How can a small protein grip a site where oily side chains sit among acidic groups and stretches of loop backbone? It has to cover the greasy parts without stranding polar groups away from water. That is the problem posed by this target, an excisionase-family DNA binding domain from Ruegeria.

Target sequence: MDFAGNHNTRPRATDVSGAVTYTGMSRSTLYEEMKAGRLKYVKIGNSTRLEYDELDRWFNQVAEPAA

The starting minibinder, 79 residues long: MSVSERAVAVVELFKRQGASPLDERFYLSLVEAVKAAGNVSLEEAVEILERRKESYENSPFRMMFADLINDFIEELLRQ

Folding the sequences together gives this model.
Amino acid sequence: MDFAGNHNTRPRATDVSGAVTYTGMSRSTLYEEMKAGRLKYVKIGNSTRLEYDELDRWFNQVAEPAA
Amino acid sequence: MSVSERAVAVVELFKRQGASPLDERFYLSLVEAVKAAGNVSLEEAVEILERRKESYENSPFRMMFADLINDFIEELLRQ
Repeated sequence: MDFAGNHNTRPRATDVSGAVTYTGMSRSTLYEEMKAGRLKYVKIGNSTRLEYDELDRWFNQVAEPAA
Repeated sequence: MSVSERAVAVVELFKRQGASPLDERFYLSLVEAVKAAGNVSLEEAVEILERRKESYENSPFRMMFADLINDFIEELLRQ
């Protein structure tokens, strides 16, 4: 039983610092990708929120080997 | 130990050394590239990984992927 929190689940989204930890990318790289529209995000008040599914999609795209 | 099993051991080592979750996923994709080639020699596995590195030559992230692949190859040869 996972009373302390959801075992095998992660939050749906993270802040930019959590995205740095998850992706291994620098904060400036993530902001540049967001500014360019290549990495989608949402603003909740002043907070930037990045969904883990979007971080995965974005990384899979940039890590795709050229044909 | 097969080359594929050596490659898995490299990922486990890097995970223990603090690789980010997406770096770990990238390393696992290298393992899958080696597995897809079948029962290959260590030299053949390195050639596969070098070709994978070349596939990023036009990527703005080329140097990052090259560093990851170089680290993986170096450790693969150390095992």

Every structure and outcome here comes from a prediction, and none from a binding measurement.

At the start, the binder's second helix lays P21, L22 and F26 across target Y22, T23, F59 and A63, while binder R25 forms a salt bridge with target D56. From the third helix, R52, S55 and Y56 meet the target's tail, between A63 and A66. Binder F61, in a loop, joins M64 and F65 of the fourth helix over a patch that includes target M25, F59 and V62. Every swap is made in the binder, and each mutant is compared with the parent sequence, the best design so far.

Would the L22K mutant outcompete the parent sequence for the target? No, it is predicted to lose badly. Binder L22 rests against target Y22, T23 and F59 and makes a backbone hydrogen bond to that tyrosine. With lysine, no reliable binding arrangement emerges, probably because a charge is costly to bury among aromatic rings.

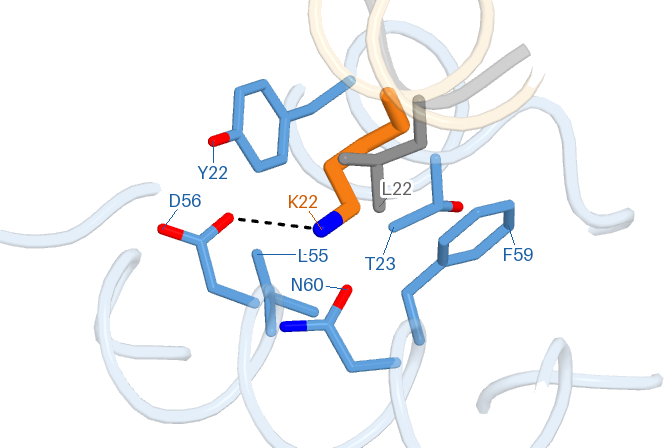
L22K beside target Y22, T23 and F59, with the old side chain gray, the new one orange and target residues blue. Here and below, any dashes link polar atoms that lie close in one sampled model; the text goes by what most predictions agree on, which may be fewer bonds.

Does S55Y undermine what the parent sequence already does well? Yes, severely, in the prediction. Binder S55 leans on target P65 and shares a backbone hydrogen bond with target A66. The mutant's placement is uncertain; a bulky ring may keep the two backbones apart.

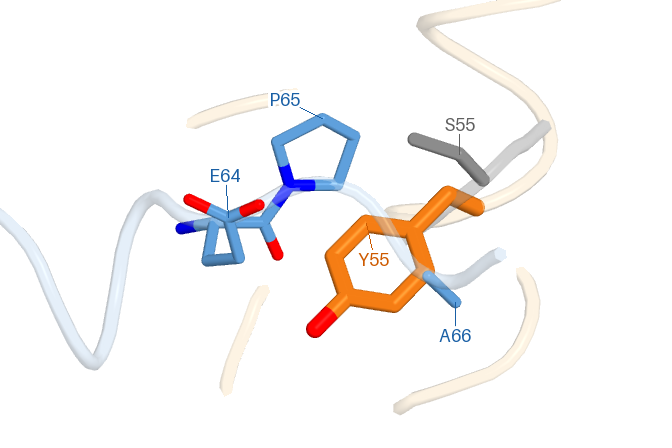
S55Y laid onto the parent's pose, near target E64, P65 and A66.

Can you tell whether S55G loses or gains affinity? It gains predicted affinity and becomes the parent sequence. Glycine keeps the backbone bond to target A66, although both this position and binder R52 stop pressing on target P65. The backbone pairing appears to matter more here than side-chain contact.

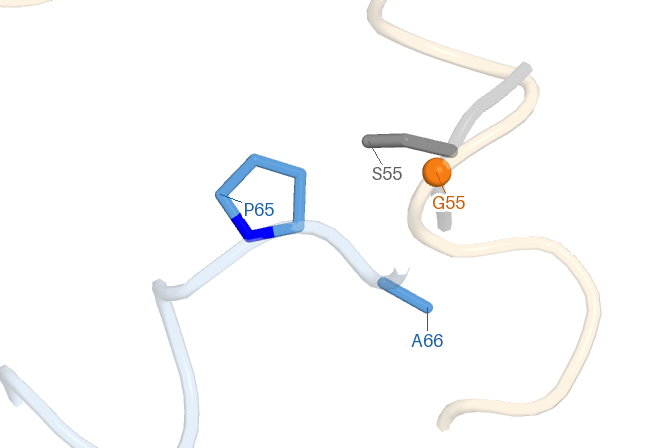
S55G beside target P65 and A66.

Would Y56L+S59F outcompete this new parent? No, it is expected to fall far behind. Binder Y56 hydrogen-bonds to the backbone of target A63 and lies against target A63 and P65, while binder loop residue S59 only grazes target V62. The mutant finds no dependable pose. Leucine cannot supply that hydrogen bond, but the paired swaps leave the blame unassigned.

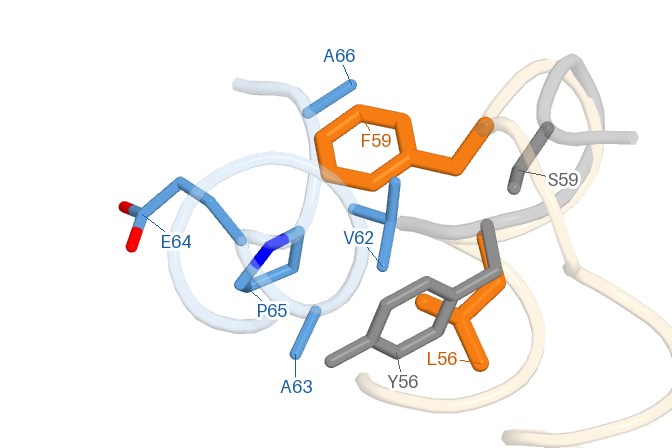
Y56L+S59F laid onto the parent's pose, near target V62, A63 and P65.

Does F26M undermine the parent's hold? Yes, the modelled hold suffers greatly. Binder F26, on the second helix, meets target F59, and with methionine the complex is poorly defined. A flexible chain, although hydrophobic, seems a poor substitute for one ring against another.

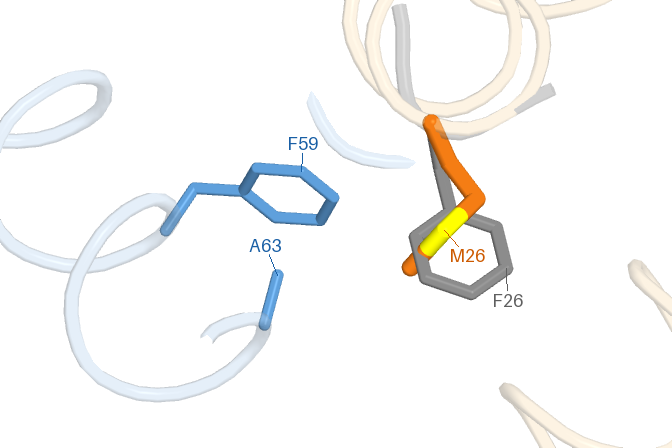
F26M beside target F59 and A63.

Would you say F65Y loses or gains affinity? It is predicted to lose a great deal. Binder F65 nestles among target F59, V62 and A63, whereas the mutant has no settled placement. Tyrosine adds only a hydroxyl, which presumably lacks room or a partner in this oily spot.

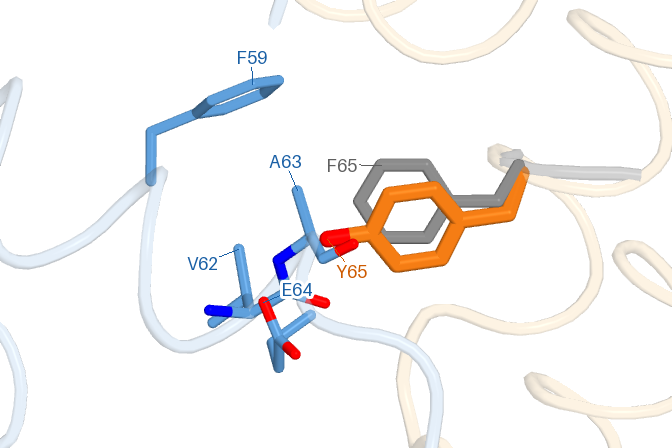
F65Y laid onto the parent's pose, near target F59, V62 and A63.

Would S20P beat the parent sequence to the target? Yes, the prediction favors it, and it is carried forward. Binder S20, in the loop before the second helix, only brushes target T21 through G24, while proline sits against target G24. Its ring also restricts the backbone, which may steady the neighboring interface residues.

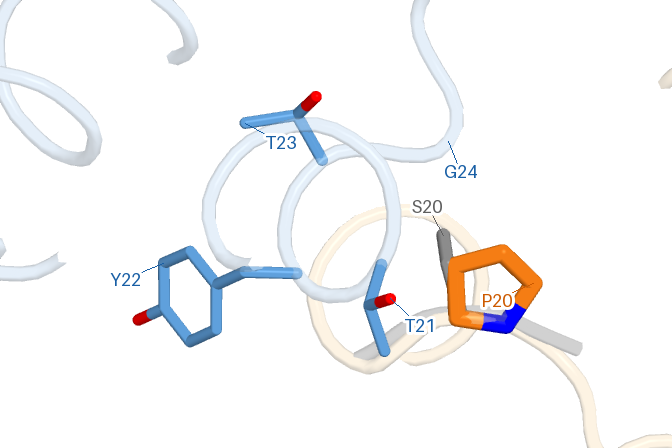
S20P beside target T21, Y22, T23 and G24.

Does P21R undermine what the parent does well? Yes, the computed result is far worse. Binder P21 opens the second helix against target Y22. Arginine keeps that contact and adds a backbone hydrogen bond to the same residue, so the contacts do not explain the loss. Proline's rigidity may be what is missed.

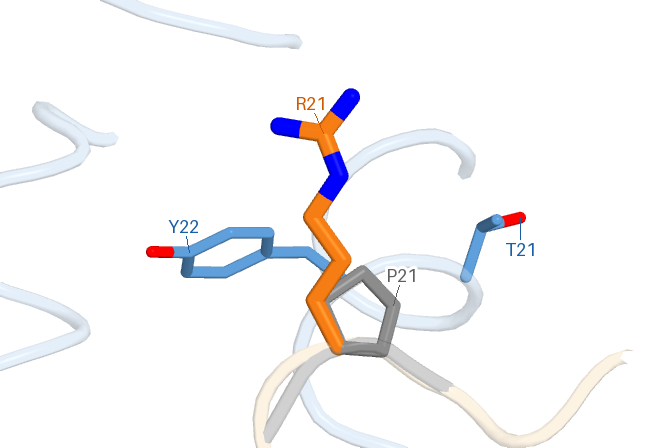
P21R beside target T21 and Y22.

Does P21A+G55R lose or gain affinity? Predicted affinity drops sharply. In the parent, binder P21 touches target Y22 and binder G55 bonds to target A66; the mutant cannot be placed with confidence. A looser helix start, crowding at the target's tail, or both could be responsible.

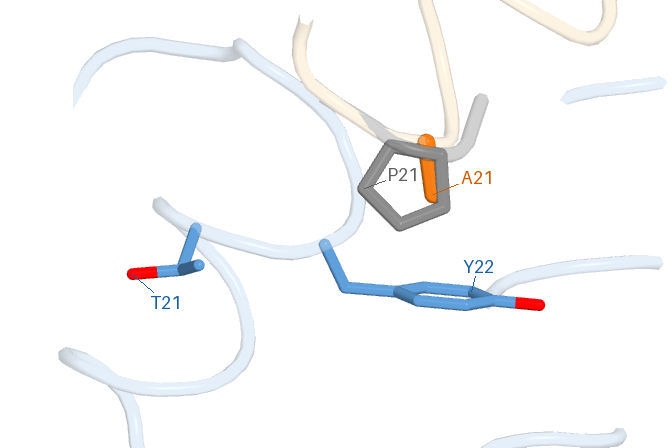
The P21A swap laid onto the parent's pose, near target T21 and Y22.

Would F61L outcompete the parent sequence? No, it is expected to lose. From its loop, binder F61 reaches target M25, T29, E33, W58 and V62. Leucine retains only target V62, suggesting that it is oily enough for this patch but too small to span it.

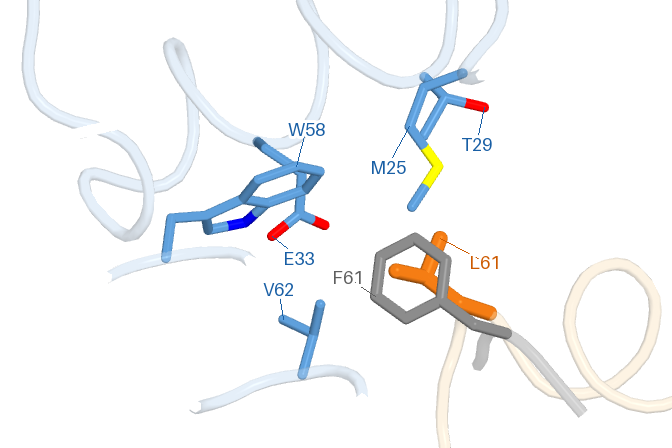
F61L beside target M25, T29, E33, W58 and V62.

Does L22W undermine the parent's fit? Yes, and the predicted damage is large. Tryptophan keeps leucine's contacts and adds target M25, L55 and W58. Meanwhile, target F59 loses binder F65 and meets binder R25 instead. The larger ring may disturb the surrounding packing, so touching more of the target need not help.

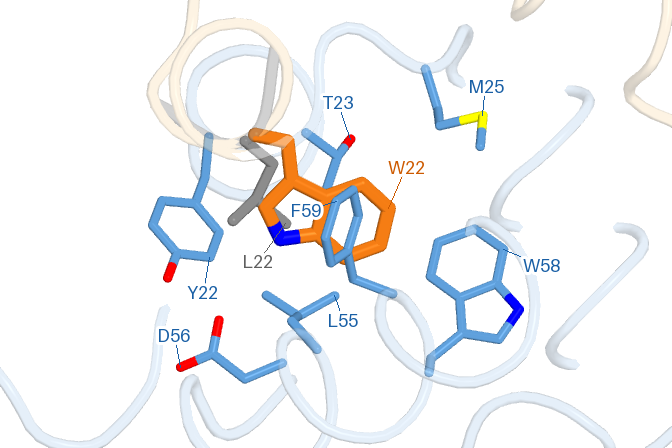
L22W beside target Y22, T23, M25, L55, W58 and F59.

Can you judge whether P20W loses or gains affinity? It loses heavily in the prediction. Tryptophan keeps the contact with target G24 and adds target T21, so contacts alone do not account for this. Giving up proline's restraint on the binder loop is a plausible cost.

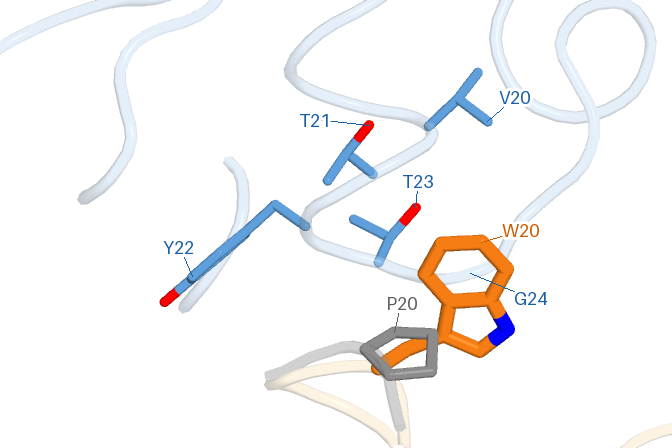
P20W beside target V20 through G24.

Would F65I win the target from the parent sequence? No, it is predicted to trail by a wide margin. The ring's packing with target F59, V62 and A63 gives way to an uncertain pose. Isoleucine, shorter and branched near the backbone, probably cannot fill the same space.

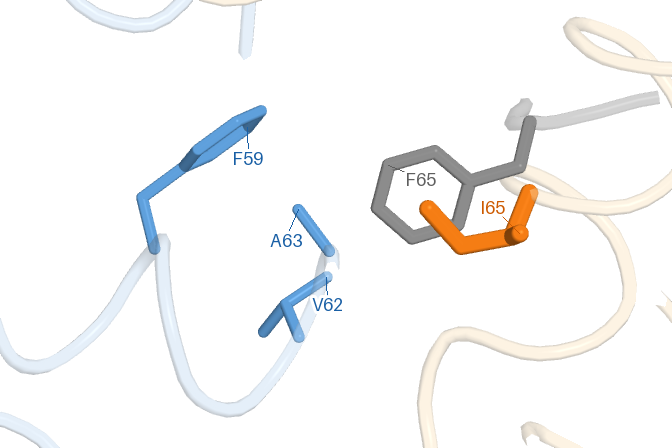
F65I beside target F59, V62 and A63.

Does F61N undermine the parent's grip? Yes, the modelled grip is far weaker. Binder F61 covers the patch around target M25, W58 and V62, and with asparagine no convincing complex forms. Being both small and polar may explain why it fares worse than leucine.

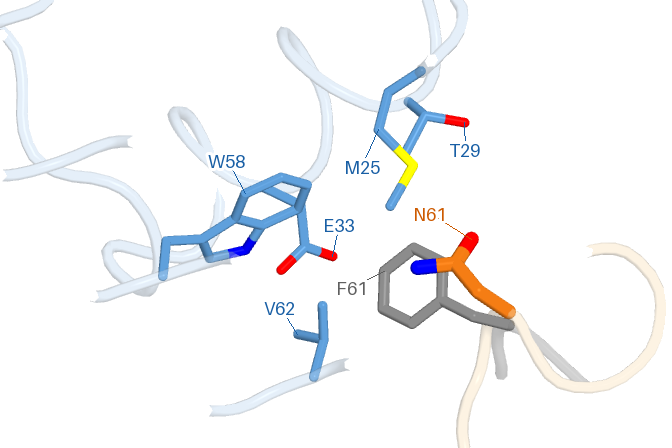
F61N laid onto the parent's pose, near target M25, W58 and V62.

Would you expect Y56L alone to lose or gain affinity? It loses much of the predicted affinity, and its pose is unresolved. This swap is therefore harmful even without S59F. Binder Y56 offers both a hydrogen bond to target A63 and a ring against target A63 and P65, and either loss could matter.

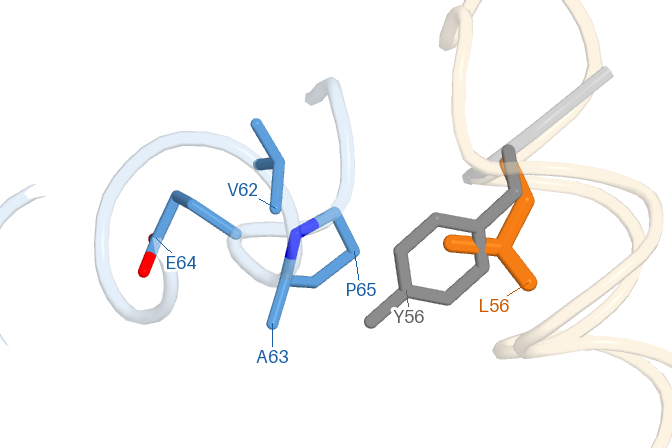
Y56L laid onto the parent's pose, near target V62 through P65.

Would F65M outcompete the parent? No, it is computed to do far worse. Methionine still reaches target A63 but lets go of target F59 and V62. Together with tyrosine and isoleucine, it suggests that this position needs a flat, wholly nonpolar ring.

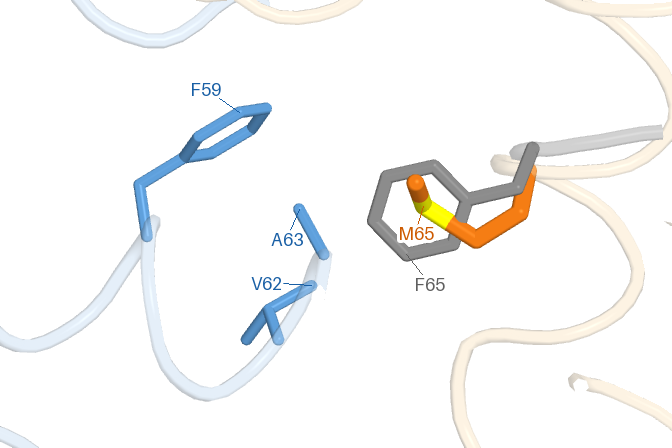
F65M beside target F59, V62 and A63.

Does E5D+D23S undermine what the parent does well? No, it is predicted to build on it, and both swaps join the parent sequence. Binder position 5, on the first helix, has no lasting target contact in either form. Binder position 23, on the second, skims target T23 and G24 before and after. Removing a charge at the rim might help, but the contacts do not explain the gain, and neither swap can be credited alone.

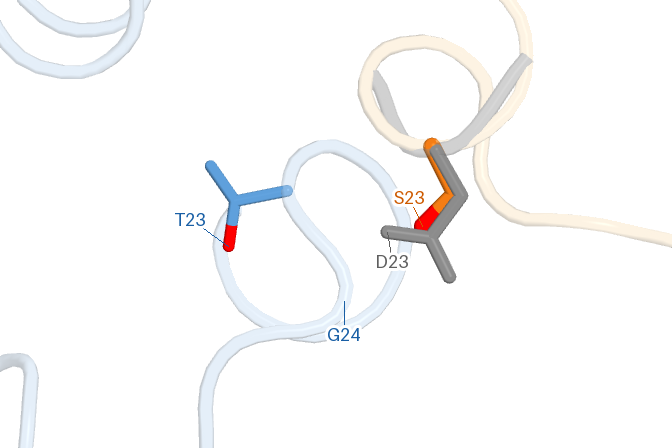
The D23S swap beside target T23 and G24.

Can you say whether P20L loses or gains affinity? Its expected affinity falls steeply. Binder P20 sits against target G24, whereas leucine only grazes target T21 and G24. As with serine and tryptophan, the likely shortcoming is the absence of proline's compact, rigid ring.

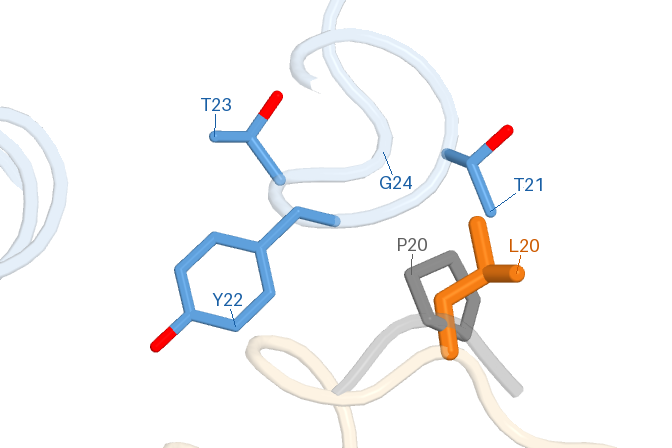
P20L beside target T21 through G24.

Would R62K outcompete the parent sequence? Plausibly not; in the prediction they look evenly matched, and the parent stays. On the binder's fourth helix, neither side chain keeps steady contact with the target, and the swap preserves the positive charge.

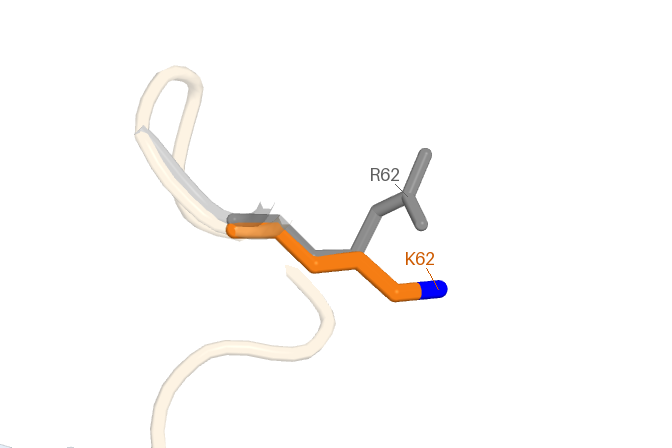
R62K, with no target residue near enough to be drawn.

The best design is E5D+S20P+D23S+S55G, which is predicted to be far better than the start and has a confidently modelled interface.

Final sequence: MSVSDRAVAVVELFKRQGAPPLSERFYLSLVEAVKAAGNVSLEEAVEILERRKEGYENSPFRMMFADLINDFIEELLRQ

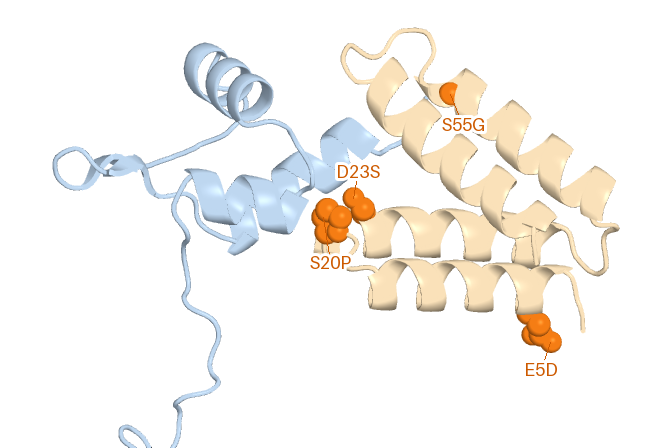
The whole final complex, with the target pale blue, the binder pale orange and the side chains that differ from the start as orange spheres.

For this target, the predictions favor a hydrophobic center of closely matched shapes. That means binder L22 against target Y22, T23 and F59, binder F26 and F65 around target F59 and A63, and binder F61 across target M25, W58 and V62. Backbone hydrogen bonds secure the flanks, from binder L22 to target Y22 and from binder G55 to target A66, while binder Y56 offers its hydroxyl to the backbone of target A63. Binder R25 keeps its salt bridge to target D56, and binder M64 its contact with target M25, though no swap tests either.

At the edges, the predictions prefer rigid prolines at binder positions 20 and 21 and glycine at 55. They count against charge or extra bulk at binder position 22, a large side chain at 55, an added hydroxyl at 65, and the loss of an aromatic ring at 26, 56, 61 or 65.